# Fitting a minibinder to a Flavobacteriaceae dehydrogenase

The starting design was an 88-residue minibinder modelled against a dehydrogenase sequence from Flavobacteriaceae, possibly a single domain of the enzyme. All structures here were computed, and each reported effect comes from a prediction of the interface, not a measurement.

Target: MSKNILLIGGSHGIGNAIVRHMHGDNNLFVASRENENLPDGVTHISFDALTDELDTSALPESLDGFVYCPGSINLKPFKMLKQQHFEDDMNINFFSMLKVTRAVLPLLTKEGTSSMVYFSTVAVGTGMPFHTSVAAAKGAIEGFAKALAAEYAPTIRVNVIAPHR

Starting binder: MPDEVIEVVERRLGGREYRFELRALDDDRRRLTVEVDDPDALAAAAAVSLAIDDIFPEALAGYAVEDSPVRARPGGVYVGEQVFRRAD

Modelled complex:
């Protein structure tokens, strides 16, 4: 089953692992700052999630999948976190994600069903020391994703993956 | 009855063998269990999420994801769960 899948972030970390797992079976489009470590056949779009608007003209008219991988983690005791640390985590984890999601949504509603994938952390549900900033930002993703899933069911599935220990 | 197996599916995704078990939790909810020998559990969970309608074109029609925890077992076997709720 060959699908058109857009990944934000795919040159490192979890995004690259997904690309390597899926590129043989699917048509992958990777929007990221760098194109190193991308297998042959993957389409790269130069894109910085914090500063750029996504150029959708390089994408097919219809997408079957969307994955948002960018994130940051400021792990510190609450007394050591400044307001700016919370804002930084919200910007990359949530507001940048929101902007890209809005840009790609029209491509995900054109044919059949499609899937969107976001990432959270177990710290949202469990409560973990030093995670106040990252848990707040990932909690915002979870809340947004649940609402979006309800709004677009059954056309778009919206999944949030939360790793457990 | 609740907790009965609805469907067991085996699929090859990304060169790896996946085993899926879909089980009724109650009249409104279904639990998917996923097993694959893949040390990269998050990539496997993403691949499953993106392929789910090809794997279960009928049994999950009209269901929405409610919960998607990801766990890894010792020895590199990924075991994941996804819980789906009837959308209407």

The binder's helix 1 lay along a largely hydrophobic surface, with L42 against target I14 and P163, A46 against target I18, and L50 among target I5, M22, V67 and V117. Farther along, D53 and D54 made salt bridges to target R157 and K3, respectively. Strand 5 paired with the target's backbone at A162 and H164. Each step below changed the running best, which began as this design.

## Helix 1 and its flanks

Step 1 made the swaps A51K and D54E in helix 1, and the predicted binding verdict was neutral. Where A51 had only grazed target K3, lysine reached target K3 and M22 and hydrogen-bonded to target N26 and the M1 backbone. The longer E54, however, lost the salt bridge to target K3. Gain and loss may have cancelled, and neither swap was kept.

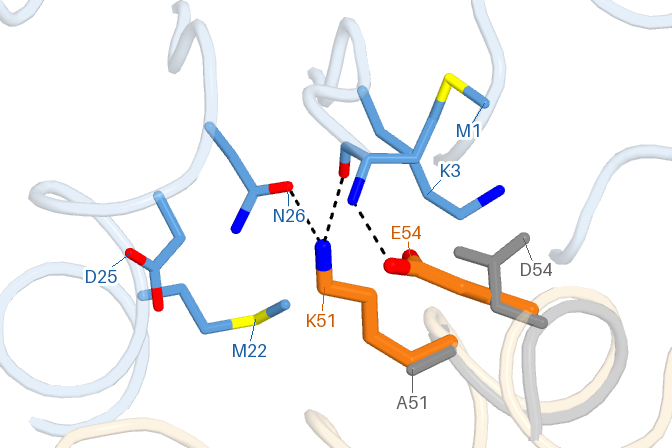
A51K and D54E near target M1, K3, M22 and N26, with old side chains in gray, new ones in orange and target residues in blue. The close-ups each come from a single predicted structure, whose polar contacts are dashed; a bond that most other predictions lack is treated as absent in the text.

Step 2 paired L42F in helix 1 with V70R in strand 5, and the variant seemed, in the model, to bind about as strongly as the running best. Phenylalanine met the same target residues as leucine, I14 and P163. R70 gave up contact with target I161, and its backbone pairing moved from target A162 and H164 to V160 and A162. Both swaps were left behind.

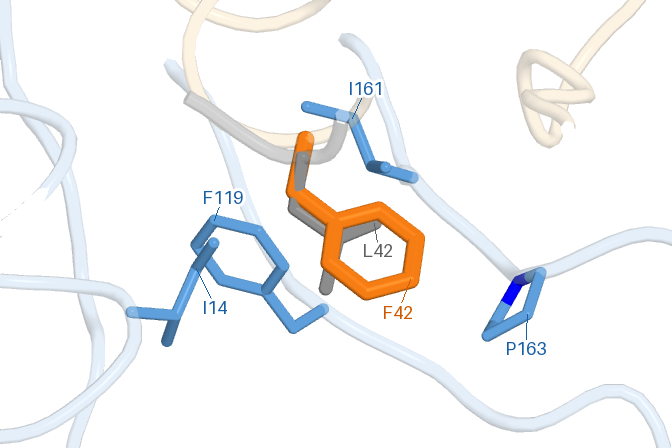
L42F beside target I14, F119, I161 and P163.

Step 3 combined L13H in strand 1 with D54I, which weakened predicted binding. Histidine gained a hydrogen bond to target D25, though neighboring G14 lost its own. I54 still touched target K3 but had no charge to offer it. The missing salt bridge may have contributed, although step 1 had lost it without a net cost.

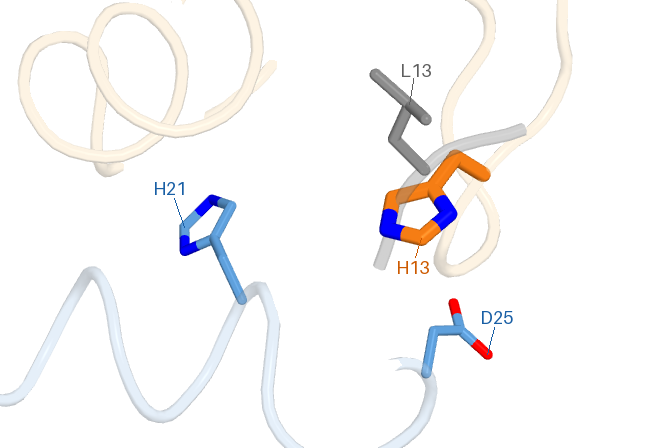
L13H beside target H21 and D25.

Step 4 tried A44L in helix 1 with V70L, and the computed binding call was a loss. L44 rested against target H21, which alanine had hardly reached. L70 left target I161 and shifted its backbone pairing much as R70 had. Since that shift was tolerated in step 2, the contacts did not explain this result.

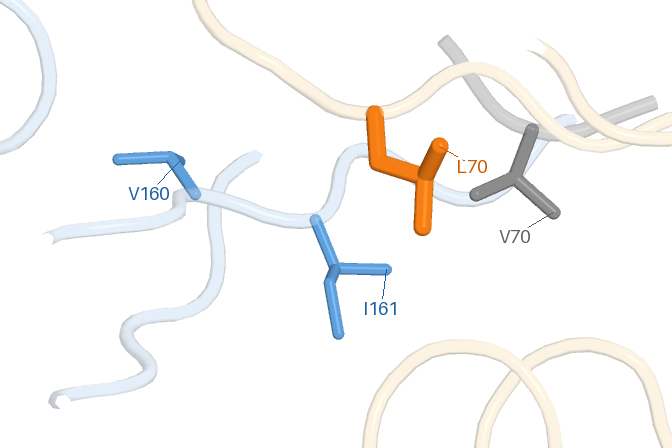
V70L near target V160 and I161, with the old binder laid onto the new pose.

Step 5 brought G14N, in a loop, and A43H, in helix 1, and the predicted verdict was strongly unfavorable. The model could not place this variant reliably, so its contacts were unknown. Before, G14 had bonded through its backbone to target D25, and A43 had nestled against target A17 and I18. Histidine may have crowded that spot, or the loop may have needed glycine's flexibility.

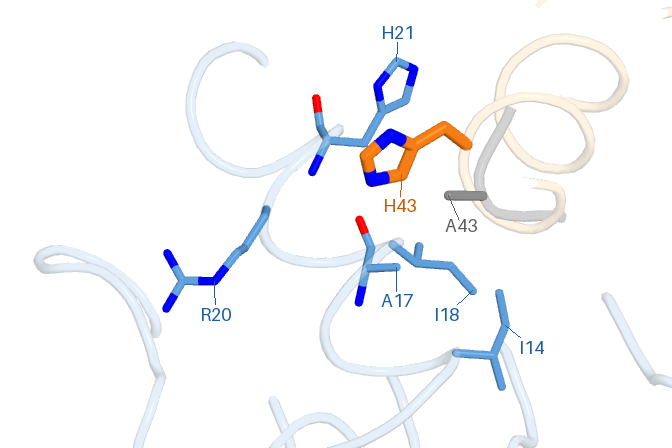
A43H near target I14, A17, I18 and H21, with the variant laid onto the earlier design's pose.

## The target's strand edge and the facing helix

Step 6 made L42I and S68N, and the variant appeared to bind more strongly than the running best in the prediction. I42 kept leucine's contacts with target I14 and P163. In the loop before strand 5, S68 had only skimmed the target, whereas N68 hydrogen-bonded to the backbone of target V158 and V160. An amide can both donate and accept hydrogen bonds, which suits an exposed strand edge and makes N68 the likelier, though unproven, contributor. Both swaps were carried forward.

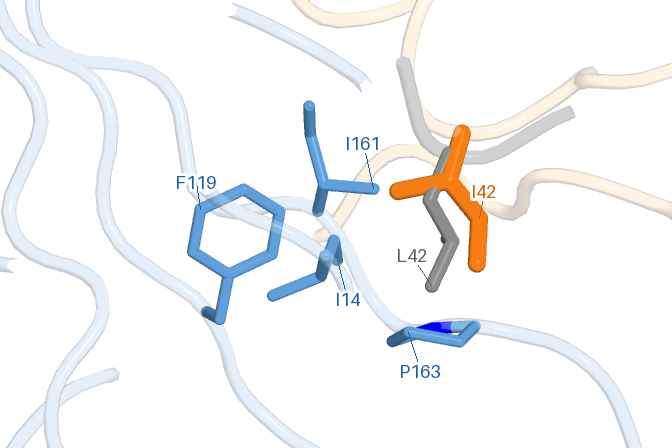
L42I beside target I14, F119, I161 and P163.

Step 7 introduced A46P and R73K, which lowered predicted affinity. Proline added target F119 and I161 to alanine's contact with I18, but it lacks the backbone NH a helix relies on and may have strained helix 1. In the loop after strand 5, lysine lost arginine's contact with target H164.

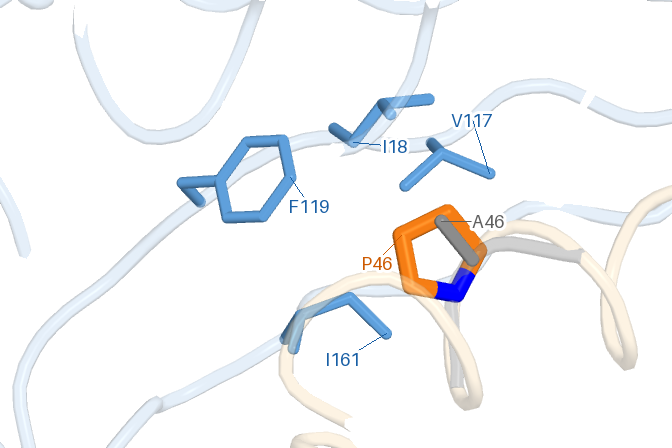
A46P among target I18, V117, F119 and I161.

Step 8 changed helix 1 with A47Q, V48I, S49A and D53N, and the modelled binding call was no change. Q47 still touched target M22, and position 48 still had no lasting partner. A49 kept the bond to target S115, which came from the backbone and needed no hydroxyl. N53 replaced the salt bridge to target R157 with a hydrogen bond and stayed bonded to target T113, suggesting that a neutral group of similar size could serve. None of these swaps was kept.

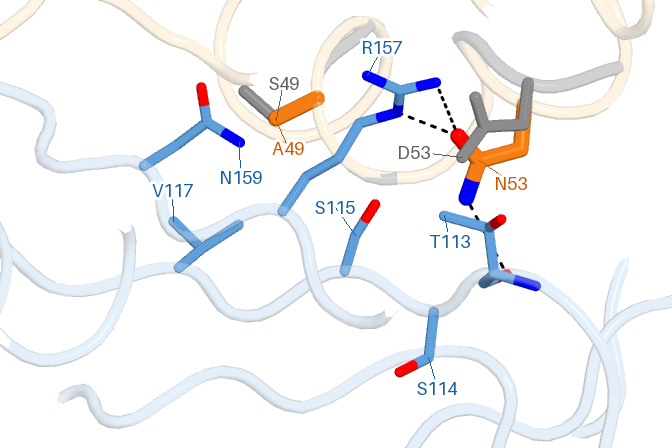
D53N and S49A near target T113, S115, R157 and N159.

Step 9 tried A64R in strand 4 and P69V in strand 5, and the predicted verdict was favorable. Arginine lay against target A150 and A153, covering surface that alanine could scarcely reach. V69 kept contact with target E142 but left V160 and A162. Next door, N68 gained backbone pairing with target V160 and a hydrogen bond to the target A145 backbone. Valine suits a strand better than proline and may have helped this segment settle. The pair joined the running best.

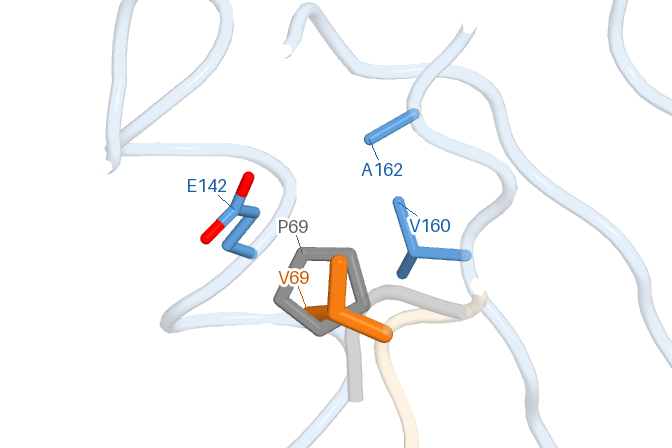
P69V beside target E142, V160 and A162.

Step 10 combined S49A, R64A, N68S and the loop swap P74G, and the variant was predicted to bind far less strongly than the running best. A64 withdrew from target A150 and barely reached A153. S68 traded asparagine's bonds to target A145, V158 and V160 for bonds to N159 and A162, while V70 lost its pairing with target V160. A49 kept its backbone bond, and G74 lost only a glancing touch on target H164. Undoing swaps from steps 6 and 9 probably did much of the damage.

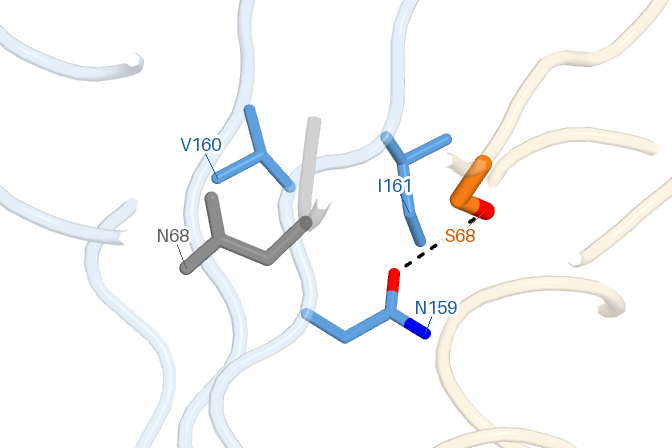
N68S near target N159, V160 and I161, with the old binder laid onto the new pose.

## The hydrophobic center and its polar border

Step 11 paired G14Q with L50I, and the pair weakened computed binding. Q14 kept the backbone bond to target D25 and added contact with target H21. I50 held on to target I5 and M22 and picked up K3, but lost G65, V67, S115 and V117. Isoleucine branches closer to the backbone and apparently reached less of the patch. Either swap could have been responsible.

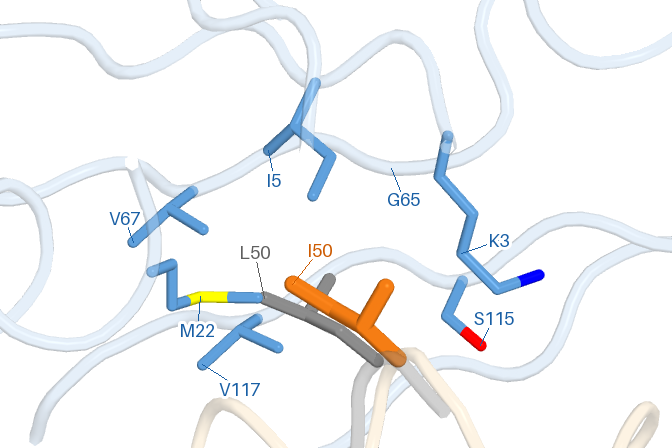
L50I among target K3, I5, M22, V67 and V117.

Step 12 made D40A, D53E, D54G and F84Y, and the predicted call was a loss. The binder shifted on the target. E53 still touched target R157 but lost the salt bridge and the hydrogen bond to target T113, while G54 lost target K3 altogether. Positions 40, in a loop, and 84, in strand 6, had been marginal contacts, so losing the helix's polar anchors was the more plausible cause.

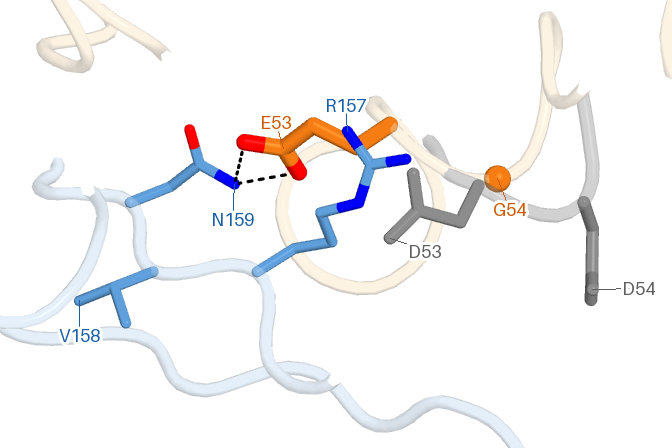
D53E and D54G with target R157, V158 and N159, the old binder laid onto the new pose.

Step 13 tried A46V and N68H, and the modelled verdict was unfavorable. V46 added contact with target F119, but L50 lost target V67, perhaps because the extra bulk nudged the helix. Like serine before it, H68 bonded to target N159 and A162 in place of A145, V158 and V160, and V70 again lost its pairing with target V160. Asparagine's geometry seemed hard to replace.

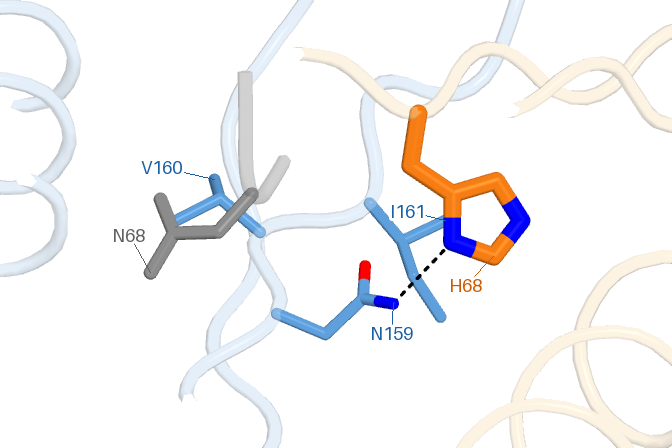
N68H near target N159, V160 and I161, with the old binder laid onto the new pose.

Step 14 joined R11S in strand 1 with L50I, and the variant looked about as strong a binder as the running best in the model. Position 11 stayed clear of the target, and I50 shed the same contacts as in step 11. Isoleucine thus appeared tolerable, which pointed toward G14Q as the earlier liability without proving it. The running best stayed as it was.

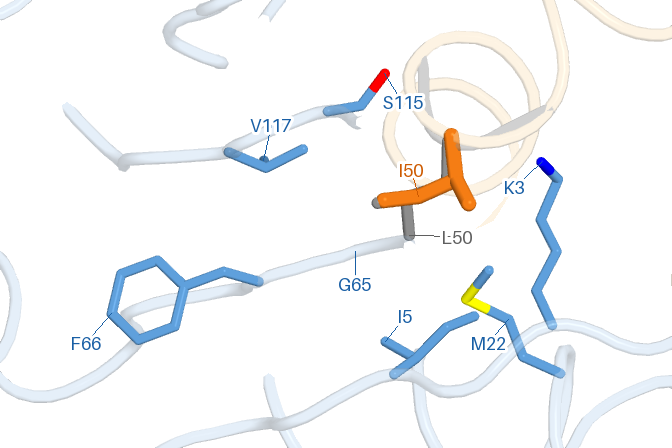
L50I among target K3, I5, M22, S115 and V117.

## From one end of the interface to the other

Step 15 changed helix 1 with I42M, A47M, S49A and I52V, which improved predicted binding. M42 kept target I14 and P163 and extended to F119, I161 and A162. M47 settled against target H21 and M22, which alanine had only brushed. A49 added contact with target N159, and position 52 remained peripheral. Long, flexible methionines can follow an uneven surface, a plausible source of the gain, though no swap was tested alone. All were carried forward.

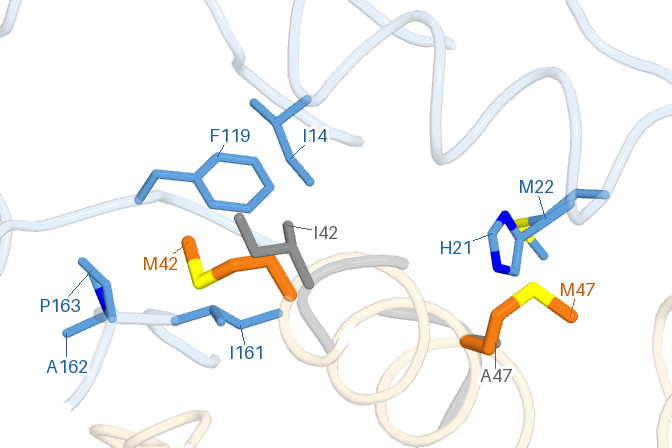
I42M and A47M against target I14, H21, M22, F119, I161 and P163.

Step 16 made D53Q and the loop swap G62V, and the computed call was a large loss. Like glutamate, glutamine kept touching target R157 but lost the salt bridge and the bond to target T113, suggesting that the longer side chains fit poorly. V62 had no stable partner, and nearby L60 and Y63 both lost their backbone bonds to target R157. Replacing glycine may have distorted that loop.

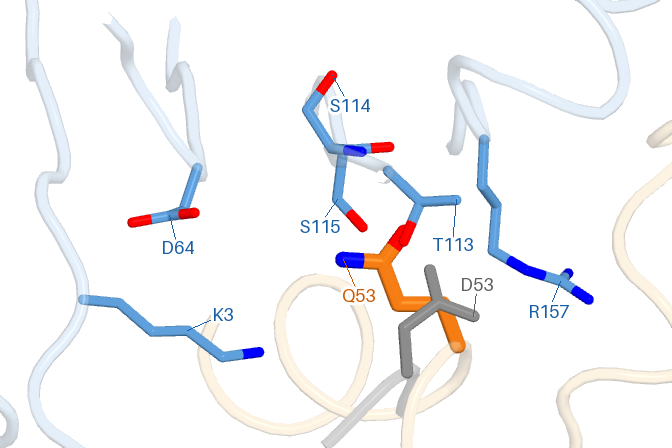
D53Q near target K3, T113, S115 and R157.

Step 17 tried R73K with Q82M in strand 6, and the predicted verdict was neutral. Lysine lost arginine's hydrogen bond to target H164, and methionine lost glutamine's to target N159. Both bonds seemed dispensable, which also cast more suspicion on A46P in step 7. Neither swap was kept.

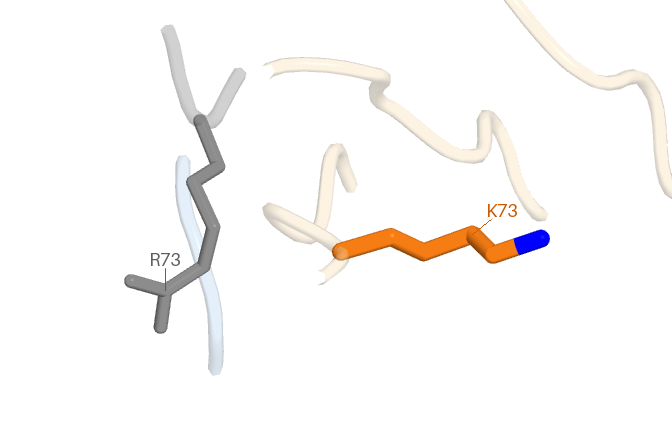
R73K with the old binder laid onto the new pose and no target residue close enough to draw.

Step 18 combined M42A with A72R in strand 5, and the variant was expected to bind less strongly than the running best. Of methionine's broad patch, alanine retained only target I14. R72 lost the backbone pairing that A72 had made with target A162 and H164. Either the vacated space or the loosened strand could account for the drop.

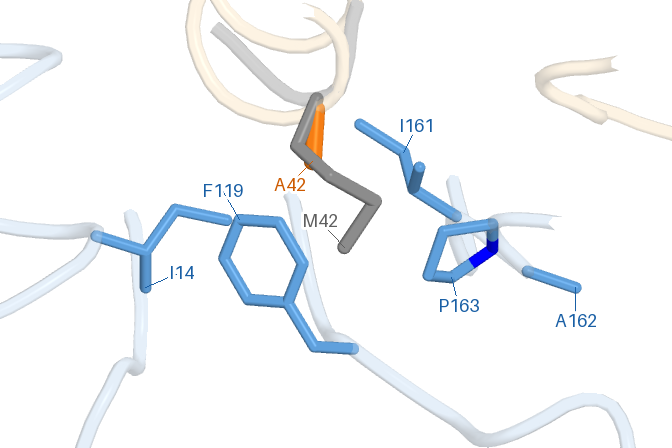
M42A beside target I14, F119, I161 and P163.

## What this target wants

The overall best came from step 15. It carried L42M, A47M, S49A, I52V, A64R, S68N and P69V relative to the start, and its confidently modelled interface was predicted to bind far better.

Final binder: MPDEVIEVVERRLGGREYRFELRALDDDRRRLTVEVDDPDAMAAAAMVALAVDDIFPEALAGYRVEDNVVRARPGGVYVGEQVFRRAD

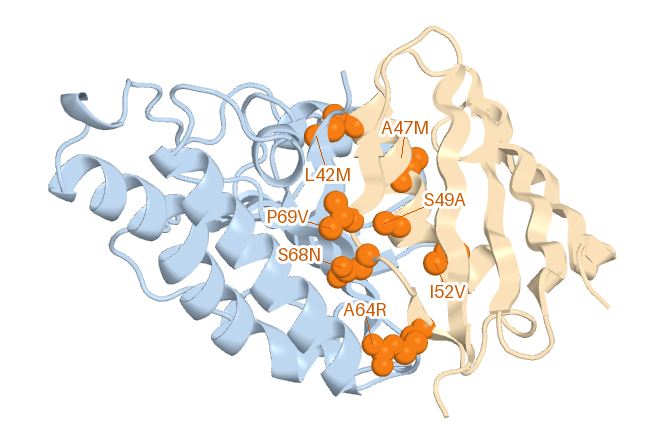
The whole final complex, with the target in pale blue, the binder in pale orange and side chains that differ from the start as orange spheres.

Because swaps came in groups, these preferences are inferences. On binder helix 1, the predictions favored a long, flexible hydrophobe at 42 for the target patch around I14, F119 and P163, methionine at 47 for target H21 and M22, and leucine or isoleucine at 50. Alanine suited 43 and 46. They also favored a short polar side chain at 53, aspartate or asparagine, between target T113 and R157, with an acidic residue at 54 near target K3.

Along the target's strand edge, the predictions favored asparagine at binder position 68, valine at 69, arginine at 64 against target A153, and intact backbone pairing through 70 and 72. They argued against extra bulk at 43 or 46, proline within helix 1, a small residue at 42, a longer one at 53, and replacing the binder's loop glycines at 14 and 62.